# Fitting a nanobody to a WxL domain

The surface this nanobody covers is a patch of β-strands and neighbouring loops on a WxL domain-containing protein from Lactiplantibacillus plantarum. Nothing here was measured: all structures and effects on binding are computed predictions.

Target sequence: MDNGDTDLAGASLDFGTNQITAATKDDNYDNTNKSAAVSVVDLRGTAAGWDLRVKQNDVFKNDKAVANKELTGAILTLNGVLDSNASTTGADATANTGVALDTLNSDKVLMTAAVGKGNGKNVADIAKSQLMVPKTTARATGSYSTTLTWSLNTAPANS

Starting nanobody: QVQLQESGGGLVQAGGSLKLSCTASGLTFSTYAMGWFRQIARKKREFVASIGSSGGYTNYLDSVKGRFIISRDDAKNTLYLQMNSLKPEDTAVYYCAAAKRGLTFEGPFGYDYWGQGTQVTVSS

This is the structural model for those sequences.
């Protein structure tokens, strides 16, 4: 049954091919998908709290190149901001900025609802996320990509 | 043994109204969060609305807020979707879904049981 898929297409990030930066510092690329967001829906009515966690599954890899296959040293930083207009009034989860995915397969917390908070819908706007690529990283033409795993825990990390 | 059966779909002119029902059996209905999803052929199922178990919150897709009203009658094991001010873009197969866990992402993730769907067609 295809309705069991866990696709979070609204959370996709696209950093494009923009390019020409001074050789004296690292490149920082802005996400181009301005609607990128992750929504958590808590319908339990208990205000028990929760954490939204994310991990990077693999290094960024080129779709075609053999040389410079990996985008060595690149760091994806997620910048979460609670979208209060899209979120349930009073739900008041806290979204984190500066969430650097600098360790593969390591969960990072993007958004947390403490006990007493988080009922209903909370939307983390991640459109302002950035990809840093070191100036020394050799690059091939083509598309570099990776995947992220998102998870929900029913008890927040600090509860 | 868990069965969800939708009804109430049909053809309606733009601006009109329909009320969908979903009757549930084989579960303790009052303890489940319930949702409505819709699907146009060859596209992914789209979240429409959800309602928590007794006393829980409601949640709506932005494009249906103010037009659609989700409700439930636990004594009748029935979930409802009142659809008002219907637009041609609301045309889809509508699915009822049930979730044991009330914490999920907005898509179909976390819903354990699904109905067979009912067609809603909105003519211009």
């Amino acid at each position: 049954m295809d309705n069991g898929d866990t696709d979070l297409a609204g959370a996709s990030l696209d950093f494009g091919t923009n390019q020409i930066t001074a050789a004296t510092k690292d490149d920082n690329y802005d996400n181009t998908n301005k609607s990128a967001a992750v929504s958590v829906v808590d319908l339990r009515g208990t205000a028990a709290g929760w954490d939204l966690r994310v991990k990077q599954n693999d290094v960024f890899k080129n779709d075609k190149a053999v040389a410079n296959k990996e985008l060595t040293g690149a760091i994806l930083t997620l910048n979460g901001v609670l979208d209060s207009n899209a979120s349930t009034t009073g739900a008041d989860a806290t979204a984190n900025t500066g969430v650097a995915l600098d360790t593969l397969n390591s969960d990072k917390v993007l958004m947390t609802a403490a006990v007493g908070k988080g009922n209903g819908k909370n939307v983390a706007d991640i459109a302002k996320s950035q990809l840093m690529v070191p100036k020394t990283t050799a690059r091939a033409t083509g598309s570099y990509s990776t995947t992220l795993t998102w998870s929900l825990n029913t008890a927040p990390a600090n509860s | 043994q868990v069965q969800l059966q939708e009804s109430g779909g049909g053809l309606v002119q733009a601006g009109g109204s329909l009320k969908l029902s979903c009757t549930a059996s084989g579960l303790t209905f009052s303890t489940y969060a319930m949702g409505w999803f819709r699907q146009i052929a060859r596209k992914k199922r789209e979240f429409v609305a959800s309602i928590g178990s007794s006393g829980g919150y409601t949640n709506y897709l932005d494009s249906v807020k103010g037009r659609f009203i989700i409700s439930r009658d636990d004594a009748k094991n029935t979930l409802y979707l009142q659809m008002n001010s219907l637009k041609p873009e609301d045309t889809a197969v509508y699915y009822c879904a049930a979730a044991k866990r009330g914490l999920t992402f907005e898509g179909p993730f976390g819903y354990d049981y699904w109905g067979q769907g009912t067609q809603v067609t909105v003519s211009s």

Numbering runs sequentially along each chain and follows no antibody scheme. At the start, the binder's CDR3 loop lies along the target strand containing Val41, while CDR1 and CDR2 reach Leu43, Asn119 and Lys121 on the target. Each round makes one mutation in the incumbent, the best binder so far.

## 1. p.Phe105Leu

Problem: What happens when leucine replaces the aromatic ring at CDR3 position 105?

Solution: Predicted binding is essentially unchanged, so the starting design stays. Phe105 rests against target Leu8, Val38, Leu52, Trp150, Ser151 and Leu152. Leucine keeps Leu8 and Leu152 and adds Val40, while binder Tyr57 gains contact with target Leu43. A smaller hydrophobic group apparently suffices.

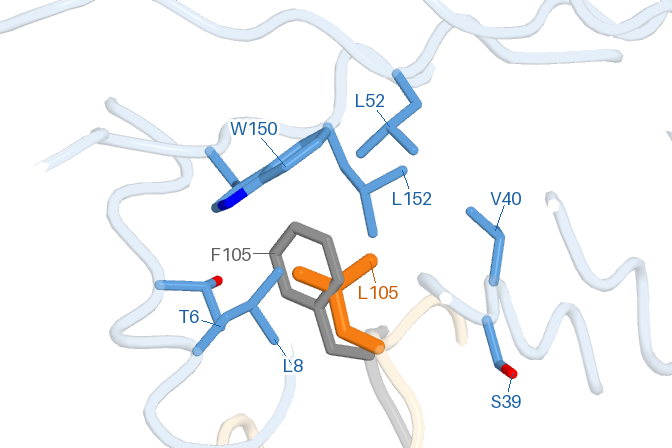
p.Phe105Leu, with the old side chain gray, the new one orange and target residues, including Leu8, Val40 and Leu152, blue. Here and below, any dashes link polar atoms that lie close in one sampled model; the text follows the consensus of the predictions, so the two can differ.

## 2. p.Leu103Gln

Problem: How does polar glutamine fare at CDR3 position 103?

Solution: It reduces predicted binding. Leu103 nestles among target Asp42, Arg44, Trp50, Leu152 and Thr154, whereas the variant cannot be placed reliably. An amide is probably a poor partner for the nonpolar Trp50 and Leu152.

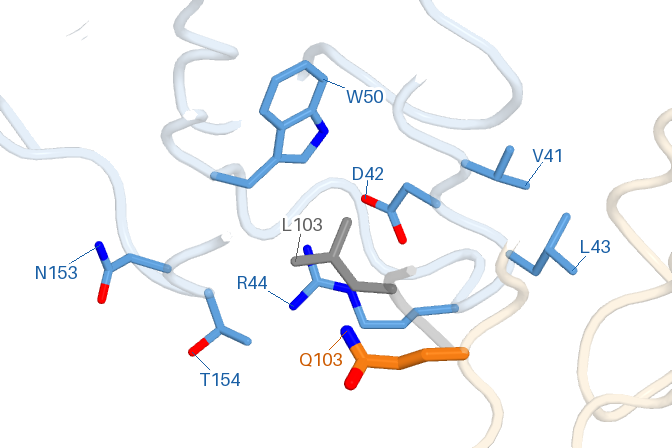
p.Leu103Gln laid onto the earlier design's pose, near target Asp42, Arg44 and Trp50.

## 3. p.Phe105Thr

Problem: Can threonine stand in for the phenylalanine in CDR3?

Solution: Predicted binding is reduced, and the variant's position on the target is uncertain. Short and partly polar, threonine likely covers target Leu8 and Leu152 less well than phenylalanine or leucine.

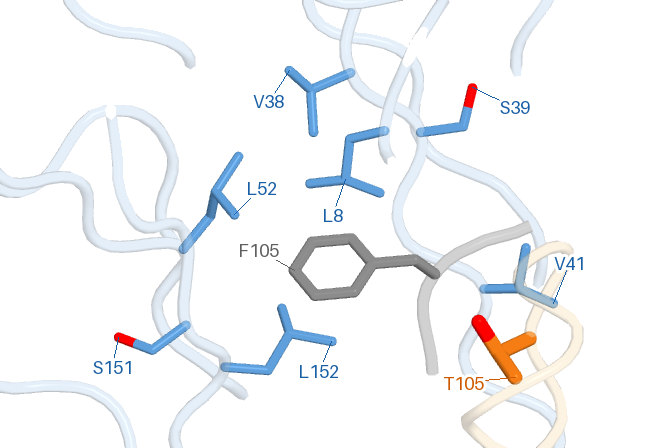
p.Phe105Thr laid onto the earlier design's pose, near target Leu8, Val38 and Leu152.

## 4. p.Thr104Ile

Problem: What does isoleucine do at CDR3 position 104?

Solution: The mutation reduces predicted binding. Thr104 forms a backbone-to-backbone hydrogen bond with target Val41, but no dependable binding geometry emerges for Ile104. Both residues branch at the β-carbon, and isoleucine's bulkier branch may crowd this pairing.

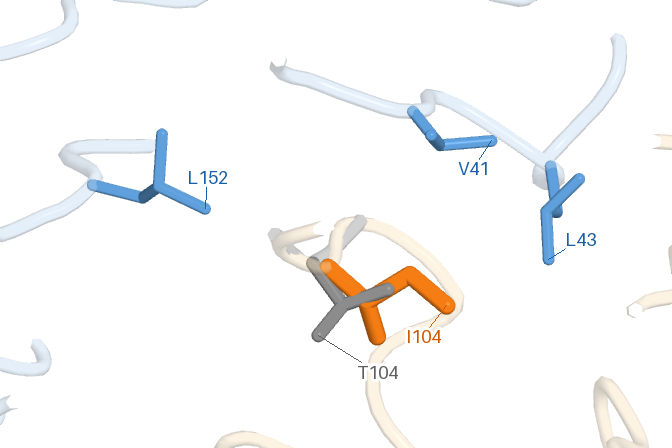
p.Thr104Ile with target Val41, Leu43 and Leu152.

## 5. p.Leu103Ile

Problem: Does it matter if CDR3's Leu103 becomes its isomer?

Solution: Predicted binding stays about the same, and the incumbent remains. Isoleucine keeps target Asp42, Arg44 and Trp50, exchanging Leu152 and Thr154 for Val40. Target Leu43 gains contact with binder Tyr57 and loses it with Ala33. Either branched hydrocarbon seems to fit.

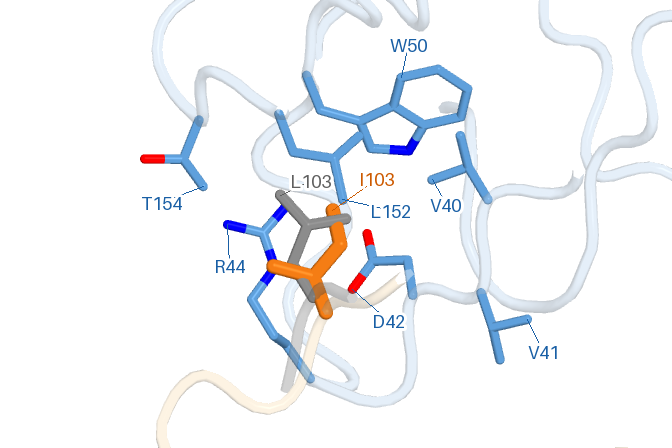
p.Leu103Ile with target Val40, Asp42, Arg44 and Trp50.

## 6. p.Thr104Met

Problem: What follows from placing a long, flexible methionine at CDR3 position 104?

Solution: Predicted binding is improved, and Met104 is carried forward. The backbone hydrogen bond to target Val41 persists with no new contact, so the contacts leave the gain unexplained. Perhaps an unbranched side chain suits this spot better than threonine or isoleucine.

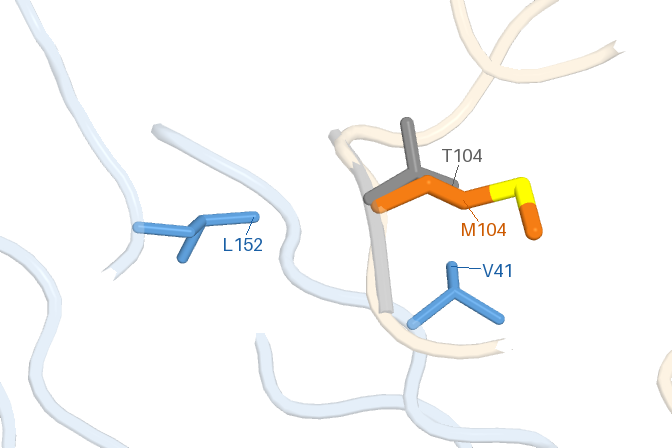
p.Thr104Met with target Val41 and Leu152.

## 7. p.Ser50Gln

Problem: How does the design respond when CDR2's Ser50 grows into glutamine?

Solution: The longer residue improves predicted binding and joins Met104 in the incumbent. Serine only grazes target Leu43, while glutamine lies against it. The extra reach plausibly shields more of this nonpolar loop residue from water.

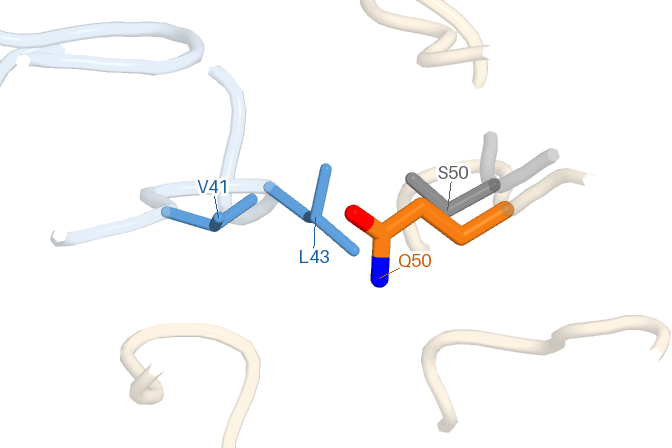
p.Ser50Gln with target Val41 and Leu43.

## 8. p.Leu103Met

Problem: What is the effect of methionine at CDR3 position 103?

Solution: Predicted binding is greatly reduced. Methionine touches the same target residues as leucine (Asp42, Arg44, Trp50, Leu152 and Thr154), so the contacts do not account for the drop. The site may prefer the compact, branched shape of leucine and isoleucine to a flexible chain.

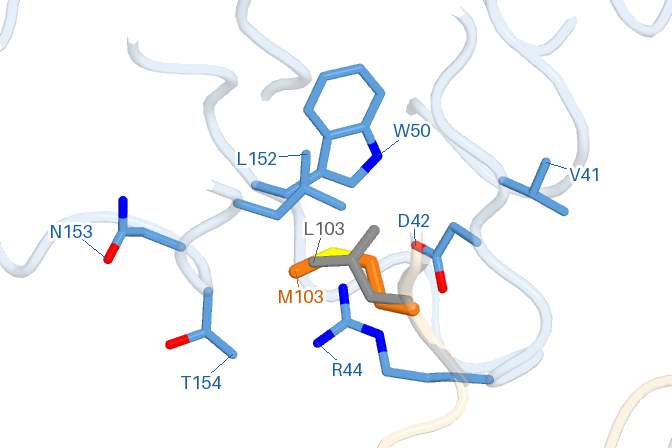
p.Leu103Met with target Arg44, Trp50 and Leu152.

## 9. p.Leu103Asn

Problem: Can asparagine, similar to leucine in outline, take its place in CDR3?

Solution: The result is a large reduction in predicted binding, with no trustworthy placement on the target. As with glutamine, the amide probably gives up hydrogen bonds to water that target Trp50 and Leu152 cannot repay.

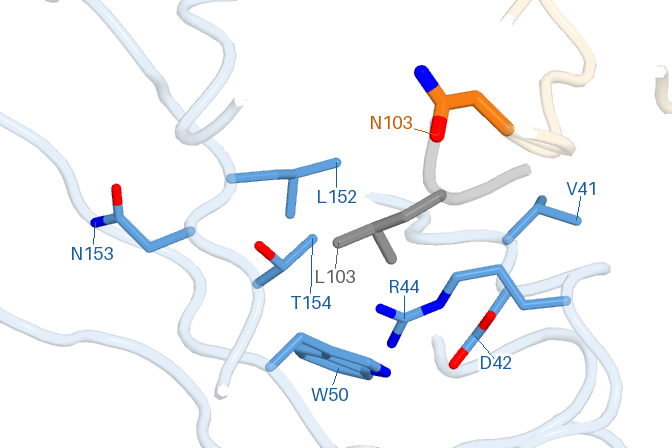
p.Leu103Asn laid onto the earlier design's pose, near target Asp42, Trp50 and Leu152.

## 10. p.Phe105Tyr

Problem: What does adding a hydroxyl to CDR3's Phe105 do?

Solution: Predicted binding is sharply reduced, and the modelled complex is unreliable. The phenylalanine ring lies among largely nonpolar target residues, including Leu8, Leu52 and Trp150, where a hydroxyl may lack room or a partner. Threonine's result also suggests that polarity is unwelcome here.

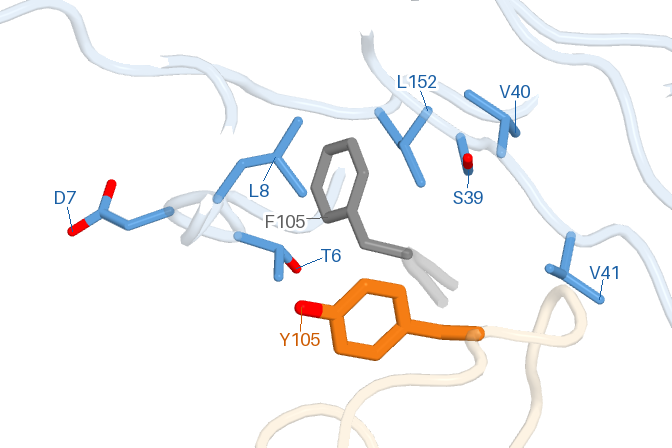
p.Phe105Tyr laid onto the earlier design's pose, near target Leu8, Val40 and Leu152.

## 11. p.Phe105Leu

Problem: How does leucine at CDR3 position 105 fare alongside Gln50 and Met104?

Solution: Now predicted binding is improved, and Leu105 enters the incumbent. Leucine retains target Leu8 and Leu152 but gives up Val38, Leu52, Trp150 and Ser151, which does not explain a gain. Since the same mutation was neutral in round 1, its value seems to depend on Gln50, Met104 or both.

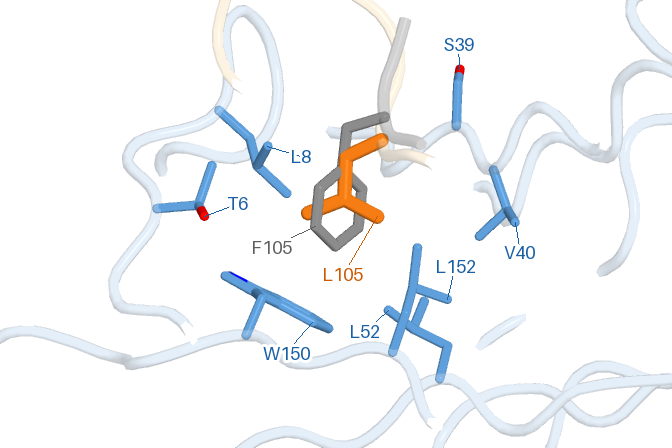
p.Phe105Leu with target Leu8, Val40 and Leu152.

## 12. p.Tyr57Val

Problem: What happens when CDR2's Tyr57 shrinks to valine?

Solution: Predicted binding improves, and Val57 is kept. Tyrosine touches target Leu43, Gly45 and Asn119, and hydrogen-bonds to Asn119. Valine touches only Leu43. A compact nonpolar group may suit that leucine better, and the lost hydrogen bond was presumably worth little.

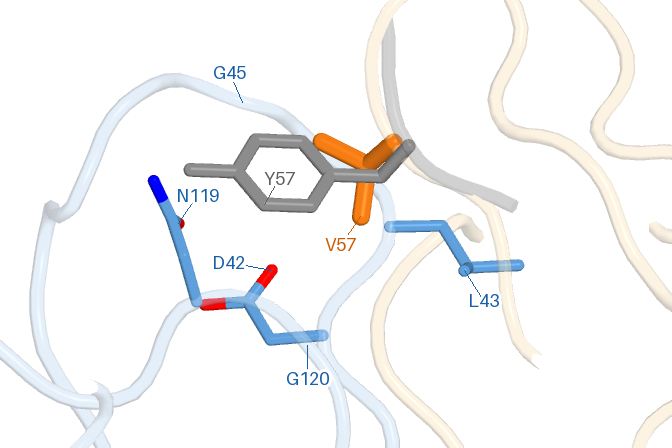
p.Tyr57Val with target Leu43, Gly45 and Asn119.

## 13. p.Gly52Ser

Problem: How does a small side chain at CDR2's Gly52 affect the design?

Solution: It greatly reduces predicted binding. Serine presses against target Leu43, which glycine merely brushes. Binder Ala33 also gains Leu43, and binder Asn59 and Glu106 gain hydrogen bonds to target Thr88 and Ser39, respectively, while binder Phe109 loses target Thr6. The added contacts do not explain the loss, though serine may crowd Leu43 or strain the binder's loop.

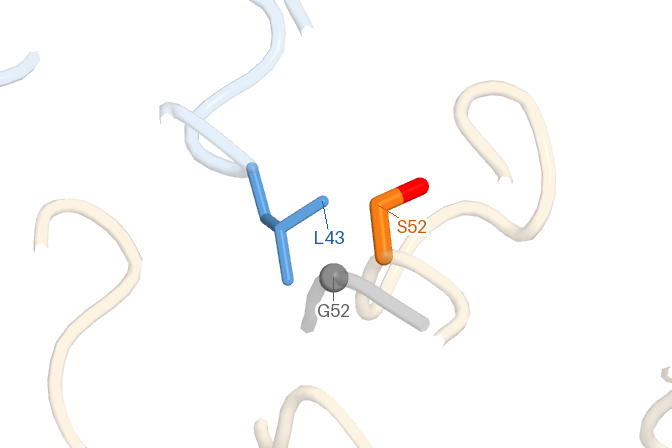
p.Gly52Ser with target Leu43.

## 14. p.Asn59Asp

Problem: What does a negative charge do at CDR2 position 59?

Solution: Predicted binding is much reduced. Asn59 scarcely reaches target Val41 and Lys121, whereas aspartate forms a salt bridge with Lys121. Binder Glu106 stops packing against that lysine and gains a hydrogen bond to target Ser39, and binder Phe109 loses target Asp7. The two acidic binder residues may be competing for one lysine.

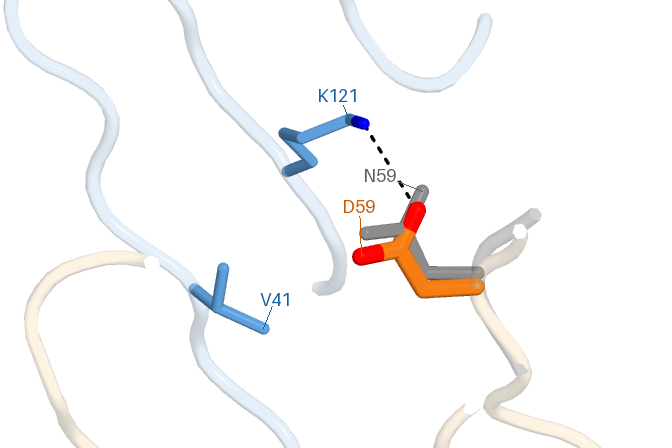
p.Asn59Asp with target Val41 and Lys121.

## 15. p.Asn59Glu

Problem: What about the longer acid, glutamate, at the same CDR2 position?

Solution: Predicted binding is reduced, though less severely than with aspartate. Glutamate touches target Gly120 and hydrogen-bonds to Thr88 and the backbone of Lys121. Again, binder Glu106 gains a hydrogen bond to target Ser39 and binder Phe109 loses target Asp7. Both acids may cost more, in shedding water and shifting CDR3, than their new bonds return.

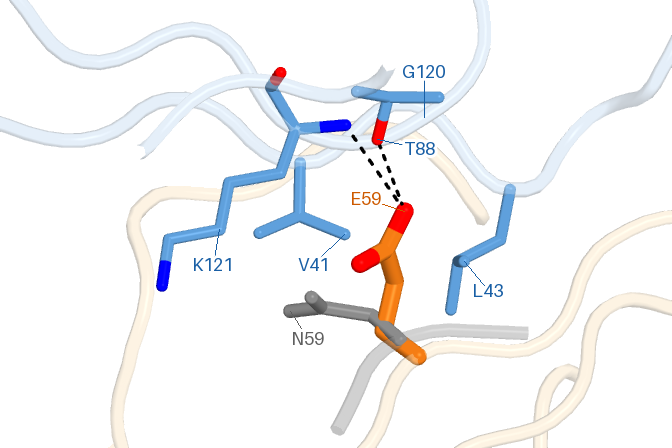
p.Asn59Glu with target Thr88, Gly120 and Lys121.

## What this target wants

The best design is the incumbent from round 12, carrying p.Ser50Gln, p.Tyr57Val, p.Thr104Met and p.Phe105Leu. Its predicted binding is greatly improved over the start, and its interface is modelled with confidence.

Final nanobody: QVQLQESGGGLVQAGGSLKLSCTASGLTFSTYAMGWFRQIARKKREFVAQIGSSGGVTNYLDSVKGRFIISRDDAKNTLYLQMNSLKPEDTAVYYCAAAKRGLMLEGPFGYDYWGQGTQVTVSS

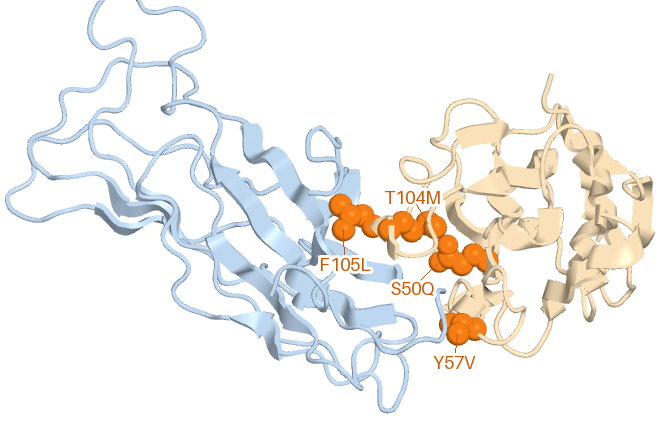
The whole final complex, with the target pale blue, the binder pale orange and side chains that differ from the start as orange spheres.

CDR3 carries most of the modelled interface. Binder Gly102, Met104 and Glu106 form backbone hydrogen bonds with target Leu43, Val41 and Ser39, respectively. Glu106 also makes a salt bridge with target Lys121, and binder Phe109 covers target Thr6, Asp7 and Leu8. Positions 102, 106 and 109 were never varied, so their preferences are untested.

The predictions favor a branched hydrocarbon, leucine or isoleucine, at binder position 103 beside target Trp50. They favor methionine at 104 and, in the final context, leucine at 105 against target Leu8, Val40 and Leu152. Around target Leu43, they favor glutamine's reach at binder position 50, a compact valine at 57 and glycine at 52, with neutral asparagine retained at 59.

They disfavor amides or methionine at 103, isoleucine at 104, hydroxyl-bearing residues at 105, serine at 52 and acids at 59, even where these add contacts.